Mutating a minibinder against a Bacillota nuclease domain protein

The target was a Phage-Barnase-EndoU-ColicinE5/D-RelE like nuclease 4 domain-containing protein from Bacillota, possibly just one domain of it.

Target sequence: MLTKAEKKNIIRQDILDAAIVYSQNLAGRSFLYVYGEEYFELYFPTNRFLHLTGVATYLSGKEFYKNAKNATLTCDQFFFNSEHPYNSARKKLPCLKRAPELTNTMVCVLKDMQTLSITYKLSVTNLEFTLGLVQQTDNNGNAMPNRFIPMTLRVEDSSVNKSGGGEVIDFIFSKDASKAIYDTLTIKDERKEIPESVRMLITKELCESEVSNQE

The 66-residue starting minibinder: MRTLSFLAKLGSKEGQKEIRKFYRRYWDILKPTGITKLKLFRLVKEAFEEYLETGEDFDKIIKRYL

Folding the sequences together gives this model.
Amino acid sequence: MLTKAEKKNIIRQDILDAAIVYSQNLAGRSFLYVYGEEYFELYFPTNRFLHLTGVATYLSGKEFYKNAKNATLTCDQFFFNSEHPYNSARKKLPCLKRAPELTNTMVCVLKDMQTLSITYKLSVTNLEFTLGLVQQTDNNGNAMPNRFIPMTLRVEDSSVNKSGGGEVIDFIFSKDASKAIYDTLTIKDERKEIPESVRMLITKELCESEVSNQE
Amino acid sequence: MRTLSFLAKLGSKEGQKEIRKFYRRYWDILKPTGITKLKLFRLVKEAFEEYLETGEDFDKIIKRYL
Repeated sequence: MLTKAEKKNIIRQDILDAAIVYSQNLAGRSFLYVYGEEYFELYFPTNRFLHLTGVATYLSGKEFYKNAKNATLTCDQFFFNSEHPYNSARKKLPCLKRAPELTNTMVCVLKDMQTLSITYKLSVTNLEFTLGLVQQTDNNGNAMPNRFIPMTLRVEDSSVNKSGGGEVIDFIFSKDASKAIYDTLTIKDERKEIPESVRMLITKELCESEVSNQE
Repeated sequence: MRTLSFLAKLGSKEGQKEIRKFYRRYWDILKPTGITKLKLFRLVKEAFEEYLETGEDFDKIIKRYL
């Protein structure tokens, strides 16, 4: 039986480890997911890291991420409650450390995944864990077409199985978020052609050549 | 739980090419049965993990999951 202090220390270390992975592989990058003739973009803002951990805090999302990344987050700076129980964080954080797998391995997209609380317009899953996505909004509060950010991380197979229809992602491209054009390909279905709607978003080299490895 | 060697193999360019090849092969075979893409992906992913660990023929492995 773990004490409250032991639970806090374990979760703190998991948050620190996850923040390193997030900062090195996700933050500041944009990912283009393609399935059939459709696509969407996934961006990982630093202030959304908090919402993937399953803990509660009085810090802002930016401050929480900064402290986690810099290893200055203390056990007093987060807590558990009925909406953010210890068992939820305990399950989510190992998956959050593996979240880059959703950008560089075979995954599925689910449309309109229904949960008890909300419906996610898009979700991305490797069948072990799932990111529920929400549309990014511009400065006027208007939804940005085909641009998404992570809303939550779910460690749950039953909602995925109940969705009834998912699509295997055919291609994943990435770029530095500051760039306009995708220059890196991490996932390619060799039997599929890149759809016309996507060709304007990627470099000419990617349209005709072999995959560039990410570094 | 999983080793760094396994994760590196799965995440490699060759590993991703292999899992997609196996997925496509069994989609062609099993599509008429009404299997969903999600169910097939689960079966292939589980078989692929054993395939990478054991080196046994994938077709023999996946038959045990069917």

The site on the target combined a hydrophobic patch, including Met106, Val107, Cys108 and Leu127, with charged residues such as Glu128, Glu167, Asp189 and Arg191. The binder faced it with its second and third helices. All structures and binding changes here were computed, not measured. Each trial mutated the best design so far, called the reference.

Relative to the starting design, K13P strengthened the predicted association with the target. Neither lysine nor proline at this position in the binder's second helix held a steady target contact. Elsewhere, binder Arg2 came to rest against target Glu128, and binder Leu7 against target Arg98. Proline restricts the backbone and may have helped position the preceding segment. K13P was carried forward in the new reference.

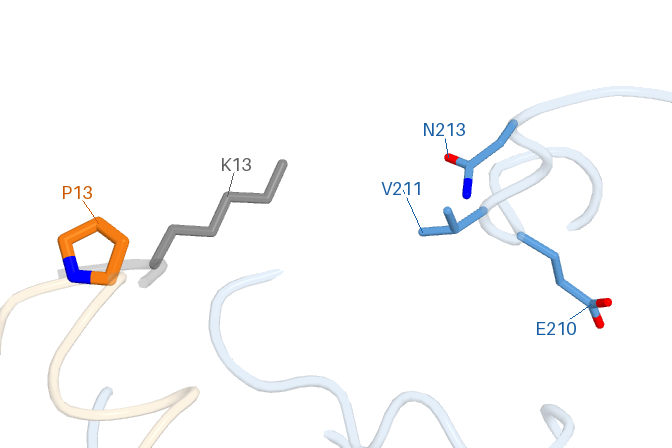
K13P near target Glu210, Val211 and Asn213, with the old side chain gray, the new one orange and target residues blue. Here and below, any dashes link polar atoms that lie close in one sampled model; the text goes by what most predictions agree on, which may be fewer bonds.

The K39D mutant looked like a step backward in the prediction and was dropped. Position 39, in the binder's third helix, made no lasting target contact before or after. Binder Arg20 gained contact with target Met106, while binder Asp28 lost its salt bridge to target Arg191. Any cost of the charge reversal was presumably indirect.

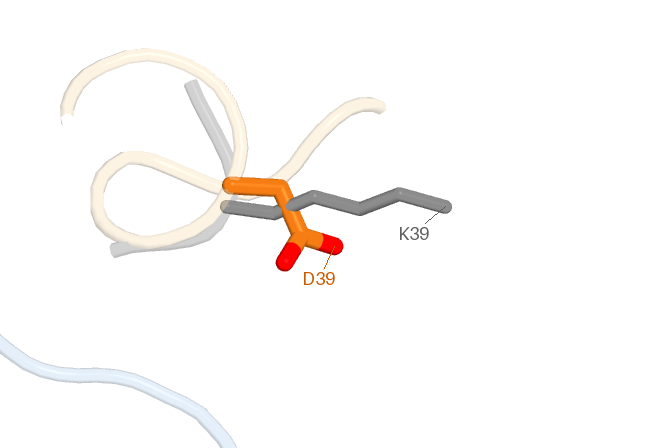
K39D, with no target residue close enough to be drawn.

Modeling suggested that, upon R20S, the binder lost much of its affinity, so the reference stood. In the second helix, Arg20 had formed a salt bridge with target Asp189 and a hydrogen bond to the backbone of target Ile169. Serine only grazed target Met106, Lys188 and Asp189, probably lacking both the reach and the charge. Binder Arg2 and Leu7 also lost their contacts.

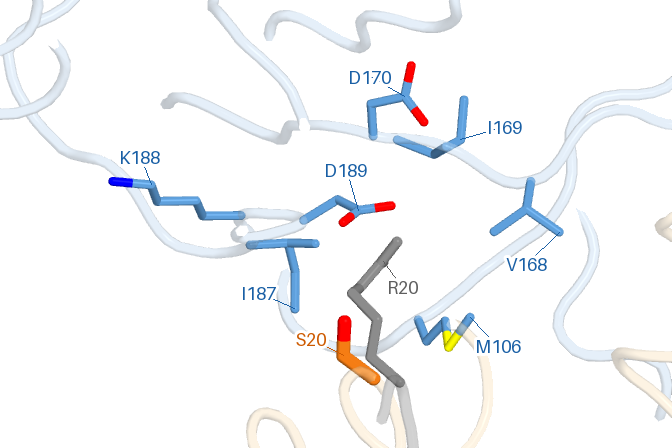
R20S among target residues including Met106, Ile169 and Asp189.

The calculation placed L38V about level with the reference, and it was not kept. Leu38, in the binder's third helix, had lain against target Cys108, Leu110 and Gly166, and the shorter valine retained all but Leu110. Binder Asp28 again lost its salt bridge, this time at no evident cost, making that loss a weak explanation for K39D.

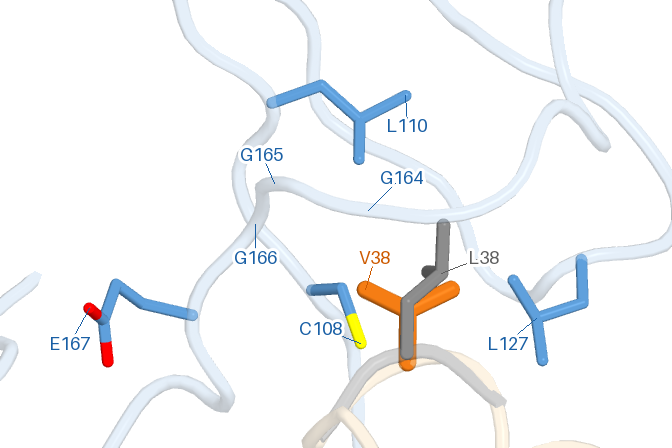
L38V beside target residues including Cys108, Leu110 and Gly166.

R24K was flagged for a large predicted affinity loss and was discarded. Arg24, in the binder's second helix, had paired with target Asp189 while leaning on the like-charged target Arg191. Lysine stayed against Arg191 but lost the salt bridge, plausibly leaving repulsion without compensation. The contacts of binder Arg2 and Leu7 disappeared too.

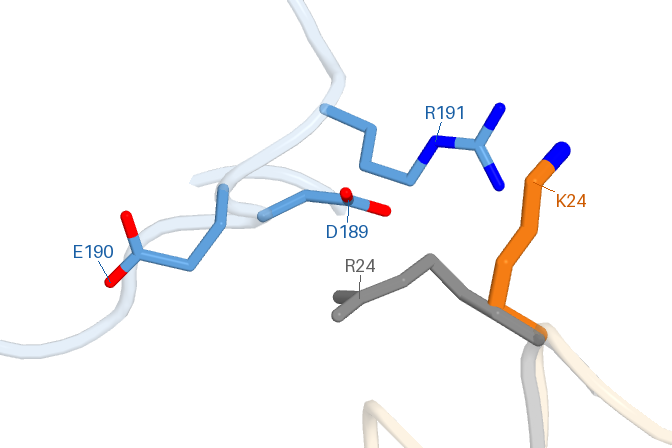
R24K with target Asp189, Glu190 and Arg191.

Relative to the reference, R42D greatly weakened the modeled association and was rejected. Arg42, in the binder's third helix, had hydrogen-bonded to target Asn161, whereas aspartate sat against target Leu127. Trading that bond for a carboxylate beside a hydrophobic side chain was probably unfavorable. The salt bridge from binder Asp28 was also lost.

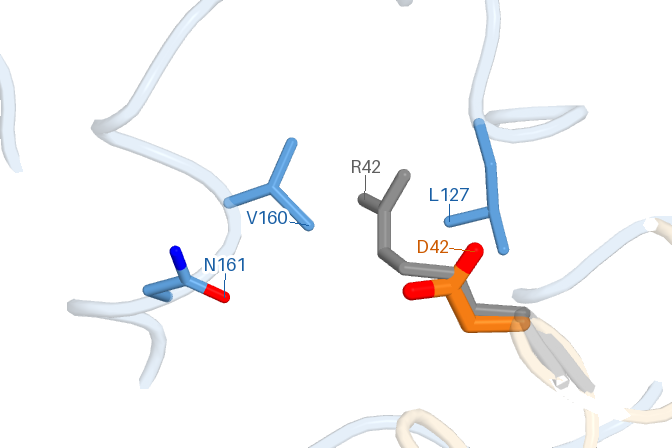
R42D with target Leu127, Val160 and Asn161.

Frankly, the K45F mutant looked like a long step backward in the model, and lysine stayed. From the binder's third helix, Lys45 had made a salt bridge to target Glu128 and a hydrogen bond to the backbone of target Asn126. Phenylalanine can form neither, which may explain the result, although the variant could not be placed reliably on the target.

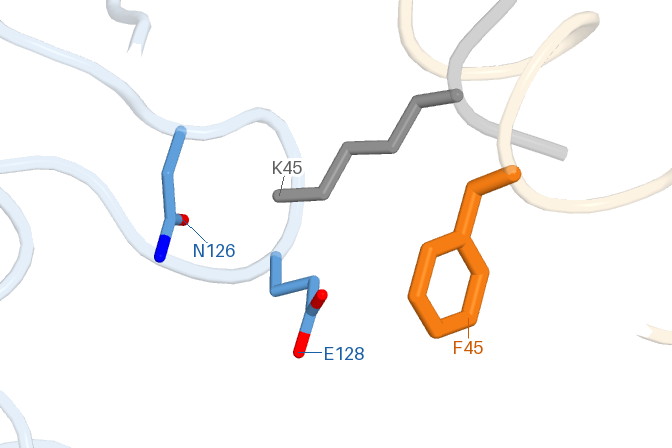
K45F laid onto the earlier design's pose, with target Asn126 and Glu128.

Modeling suggested that, upon L7D, the binder roughly retained its affinity, and the reference was unchanged. Leu7, in the first helix, had touched target Arg98. Aspartate formed no steady contact despite its complementary charge, and binder Arg2 no longer nestled against target Glu128. The leucine contact therefore seemed to contribute little.

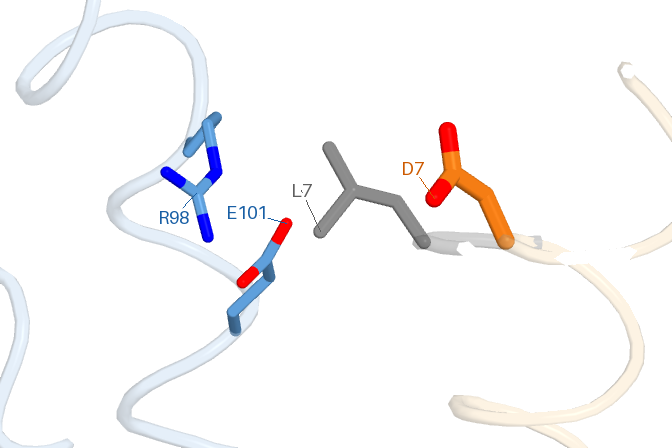
L7D with target Arg98 and Glu101.

The prediction put R2K roughly even with the reference, so it was not adopted. At this loop position in the binder, lysine preserved arginine's salt bridge to target Glu128, but lost the close packing there and approached the like-charged target Arg98. Either positive side chain apparently served.

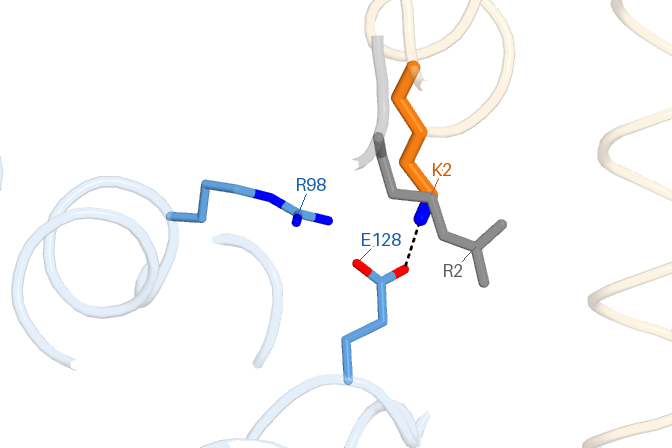
R2K with target Arg98 and Glu128.

R20D drew a flag for a steep fall in computed affinity and was set aside. The variant had no dependable bound structure, so its contacts were unknown. A short acid at binder position 20 would be expected to forfeit arginine's bonds to target Ile169 and Asp189, and perhaps to repel the latter.

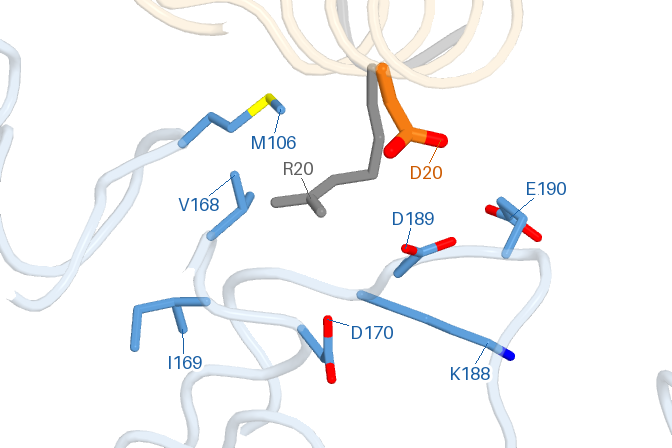
R20D among target residues including Ile169, Asp170 and Asp189.

Compared with the reference, K45L sharply weakened the predicted association and was dropped. As with phenylalanine, the binder's placement became uncertain. That the smaller leucine also fared badly suggested that the problem was removing lysine's amino group, the partner for target Asn126 and Glu128, more than adding aromatic bulk.

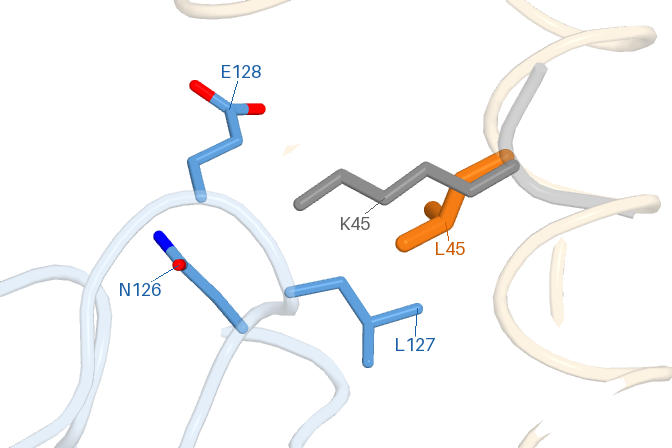
K45L laid onto the earlier design's pose, with target Asn126, Leu127 and Glu128.

The K37R mutant looked like a setback in the calculation and was not kept. At this position in the binder's third helix, both lysine and arginine lay against target Glu167 and formed a salt bridge with it. The contacts did not explain the difference.

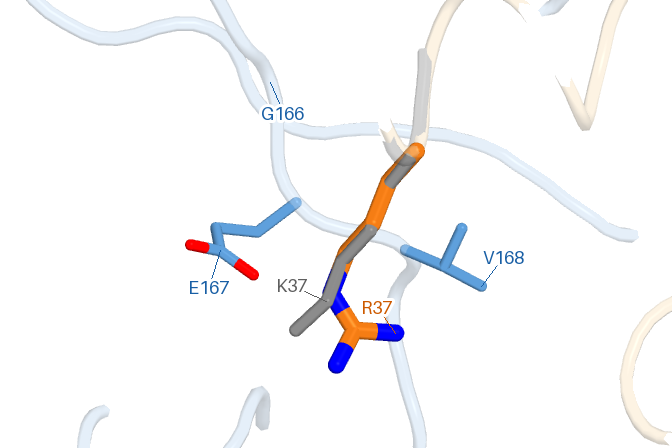
K37R with target Gly166, Glu167 and Val168.

Modeling indicated that R20L cost the binder a great deal of affinity, so arginine remained. Leucine settled against target Met106 but made neither of the bonds to target Ile169 and Asp189, and binder Arg2 and Leu7 disengaged. Together with the serine and aspartate results, this implied that the polar bonds mattered and that hydrophobic contact could not replace them.

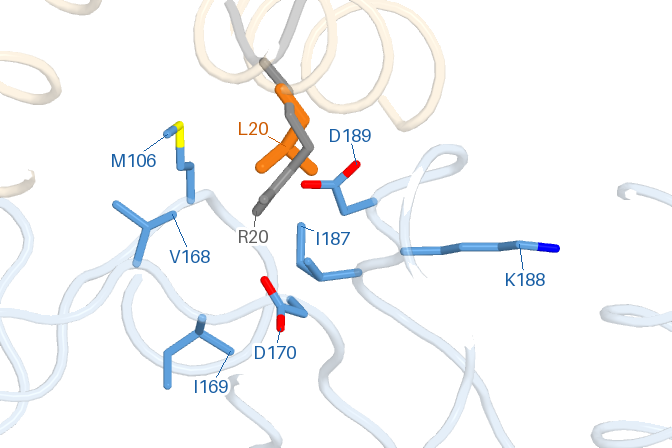
R20L among target residues including Met106, Ile169 and Asp189.

The computation placed F41H far below the reference, and it was discarded. Phe41, in the binder's third helix, had covered target Met106, Val107, Cys108 and Leu127. Histidine's smaller, more polar ring probably suited that hydrophobic patch poorly, though the variant gave no trustworthy arrangement in which to check.

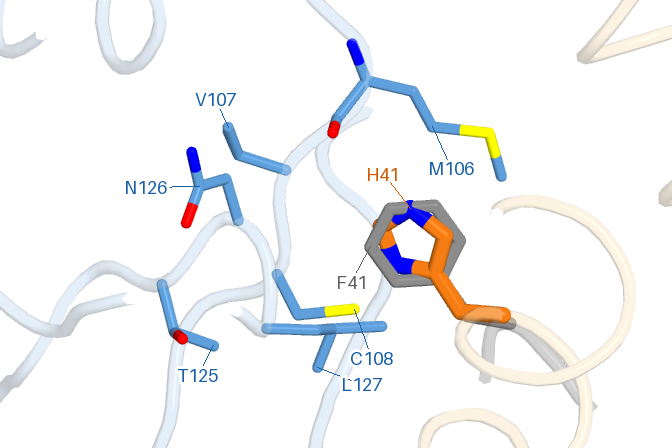
F41H beside target residues including Met106, Val107, Cys108 and Leu127.

Q16H was flagged for a large loss of expected affinity and was rejected. Gln16, in the binder's second helix, had contacted target Thr105 and Ile187 and hydrogen-bonded to the backbone of target Met106. Histidine kept that bond and the Thr105 contact but leaned on Met106 instead of Ile187, while binder Arg2 and Leu7 lost their contacts. The rigid ring may have fitted less well than the flexible glutamine.

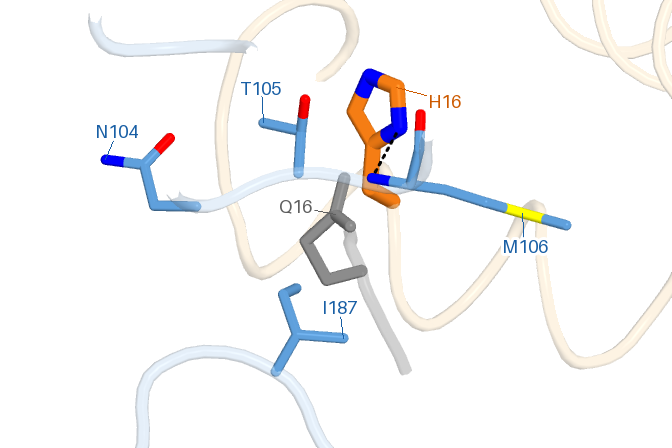
Q16H with target Asn104, Thr105, Met106 and Ile187.

Relative to the reference, R24N greatly strengthened the predicted association and was carried forward. Asparagine replaced arginine's salt bridge to target Asp189 with a hydrogen bond and still touched target Arg191, now without a like charge. Binder Arg20 also gained contact with target Met106. One reading fitted all three residues tried here: arginine offered attraction with repulsion, lysine kept the repulsion, and asparagine kept an attraction.

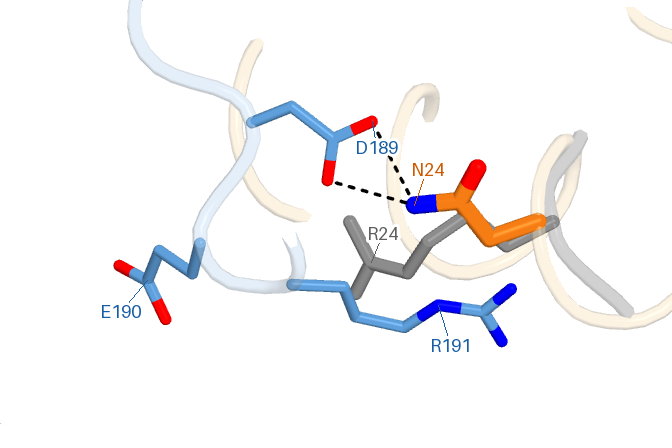
R24N with target Asp189, Glu190 and Arg191.

The best design overall was K13P+R24N, which had a confidently modeled interface and was predicted to bind far better than the start.

Final sequence: MRTLSFLAKLGSPEGQKEIRKFYNRYWDILKPTGITKLKLFRLVKEAFEEYLETGEDFDKIIKRYL

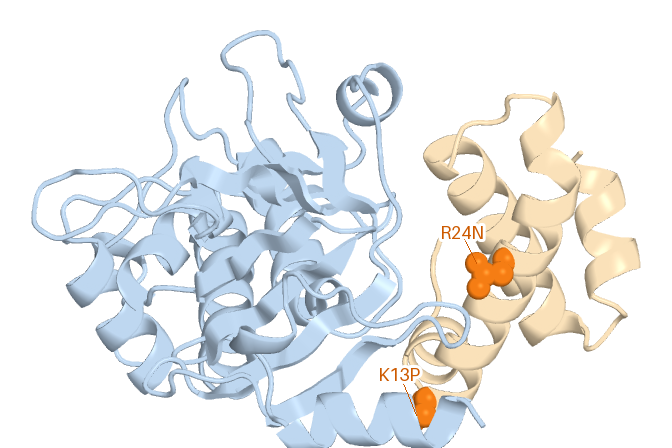
The final complex, with the target pale blue, the binder pale orange and the K13P+R24N side chains as orange spheres.

The predictions favored a binder with hydrophobic contact supported by specific polar bonds. On the third helix, that meant Phe41 over the target's Met106 to Cys108 stretch and Leu127, with leucine or valine at position 38. The same helix did best with Lys37 for target Glu167, Arg42 for target Asn161, and Lys45 for target Asn126 and Glu128. On the second helix, the predictions preferred Gln16 for target Thr105, Met106 and Ile187, Arg20 for target Ile169 and Asp189, and a neutral hydrogen-bonding Asn24 beside target Asp189 and Arg191. Binder Pro13 seemed to help indirectly, while positions 2 and 7 tolerated the mutations tried.

In the binder, the predictions argued against hydrophobic residues at positions 20 and 45, serine at 20, aspartate at 20, 39 or 42, and histidine at 16 or 41. Even swaps that preserved charge, to lysine at 24 or arginine at 37, were disfavored.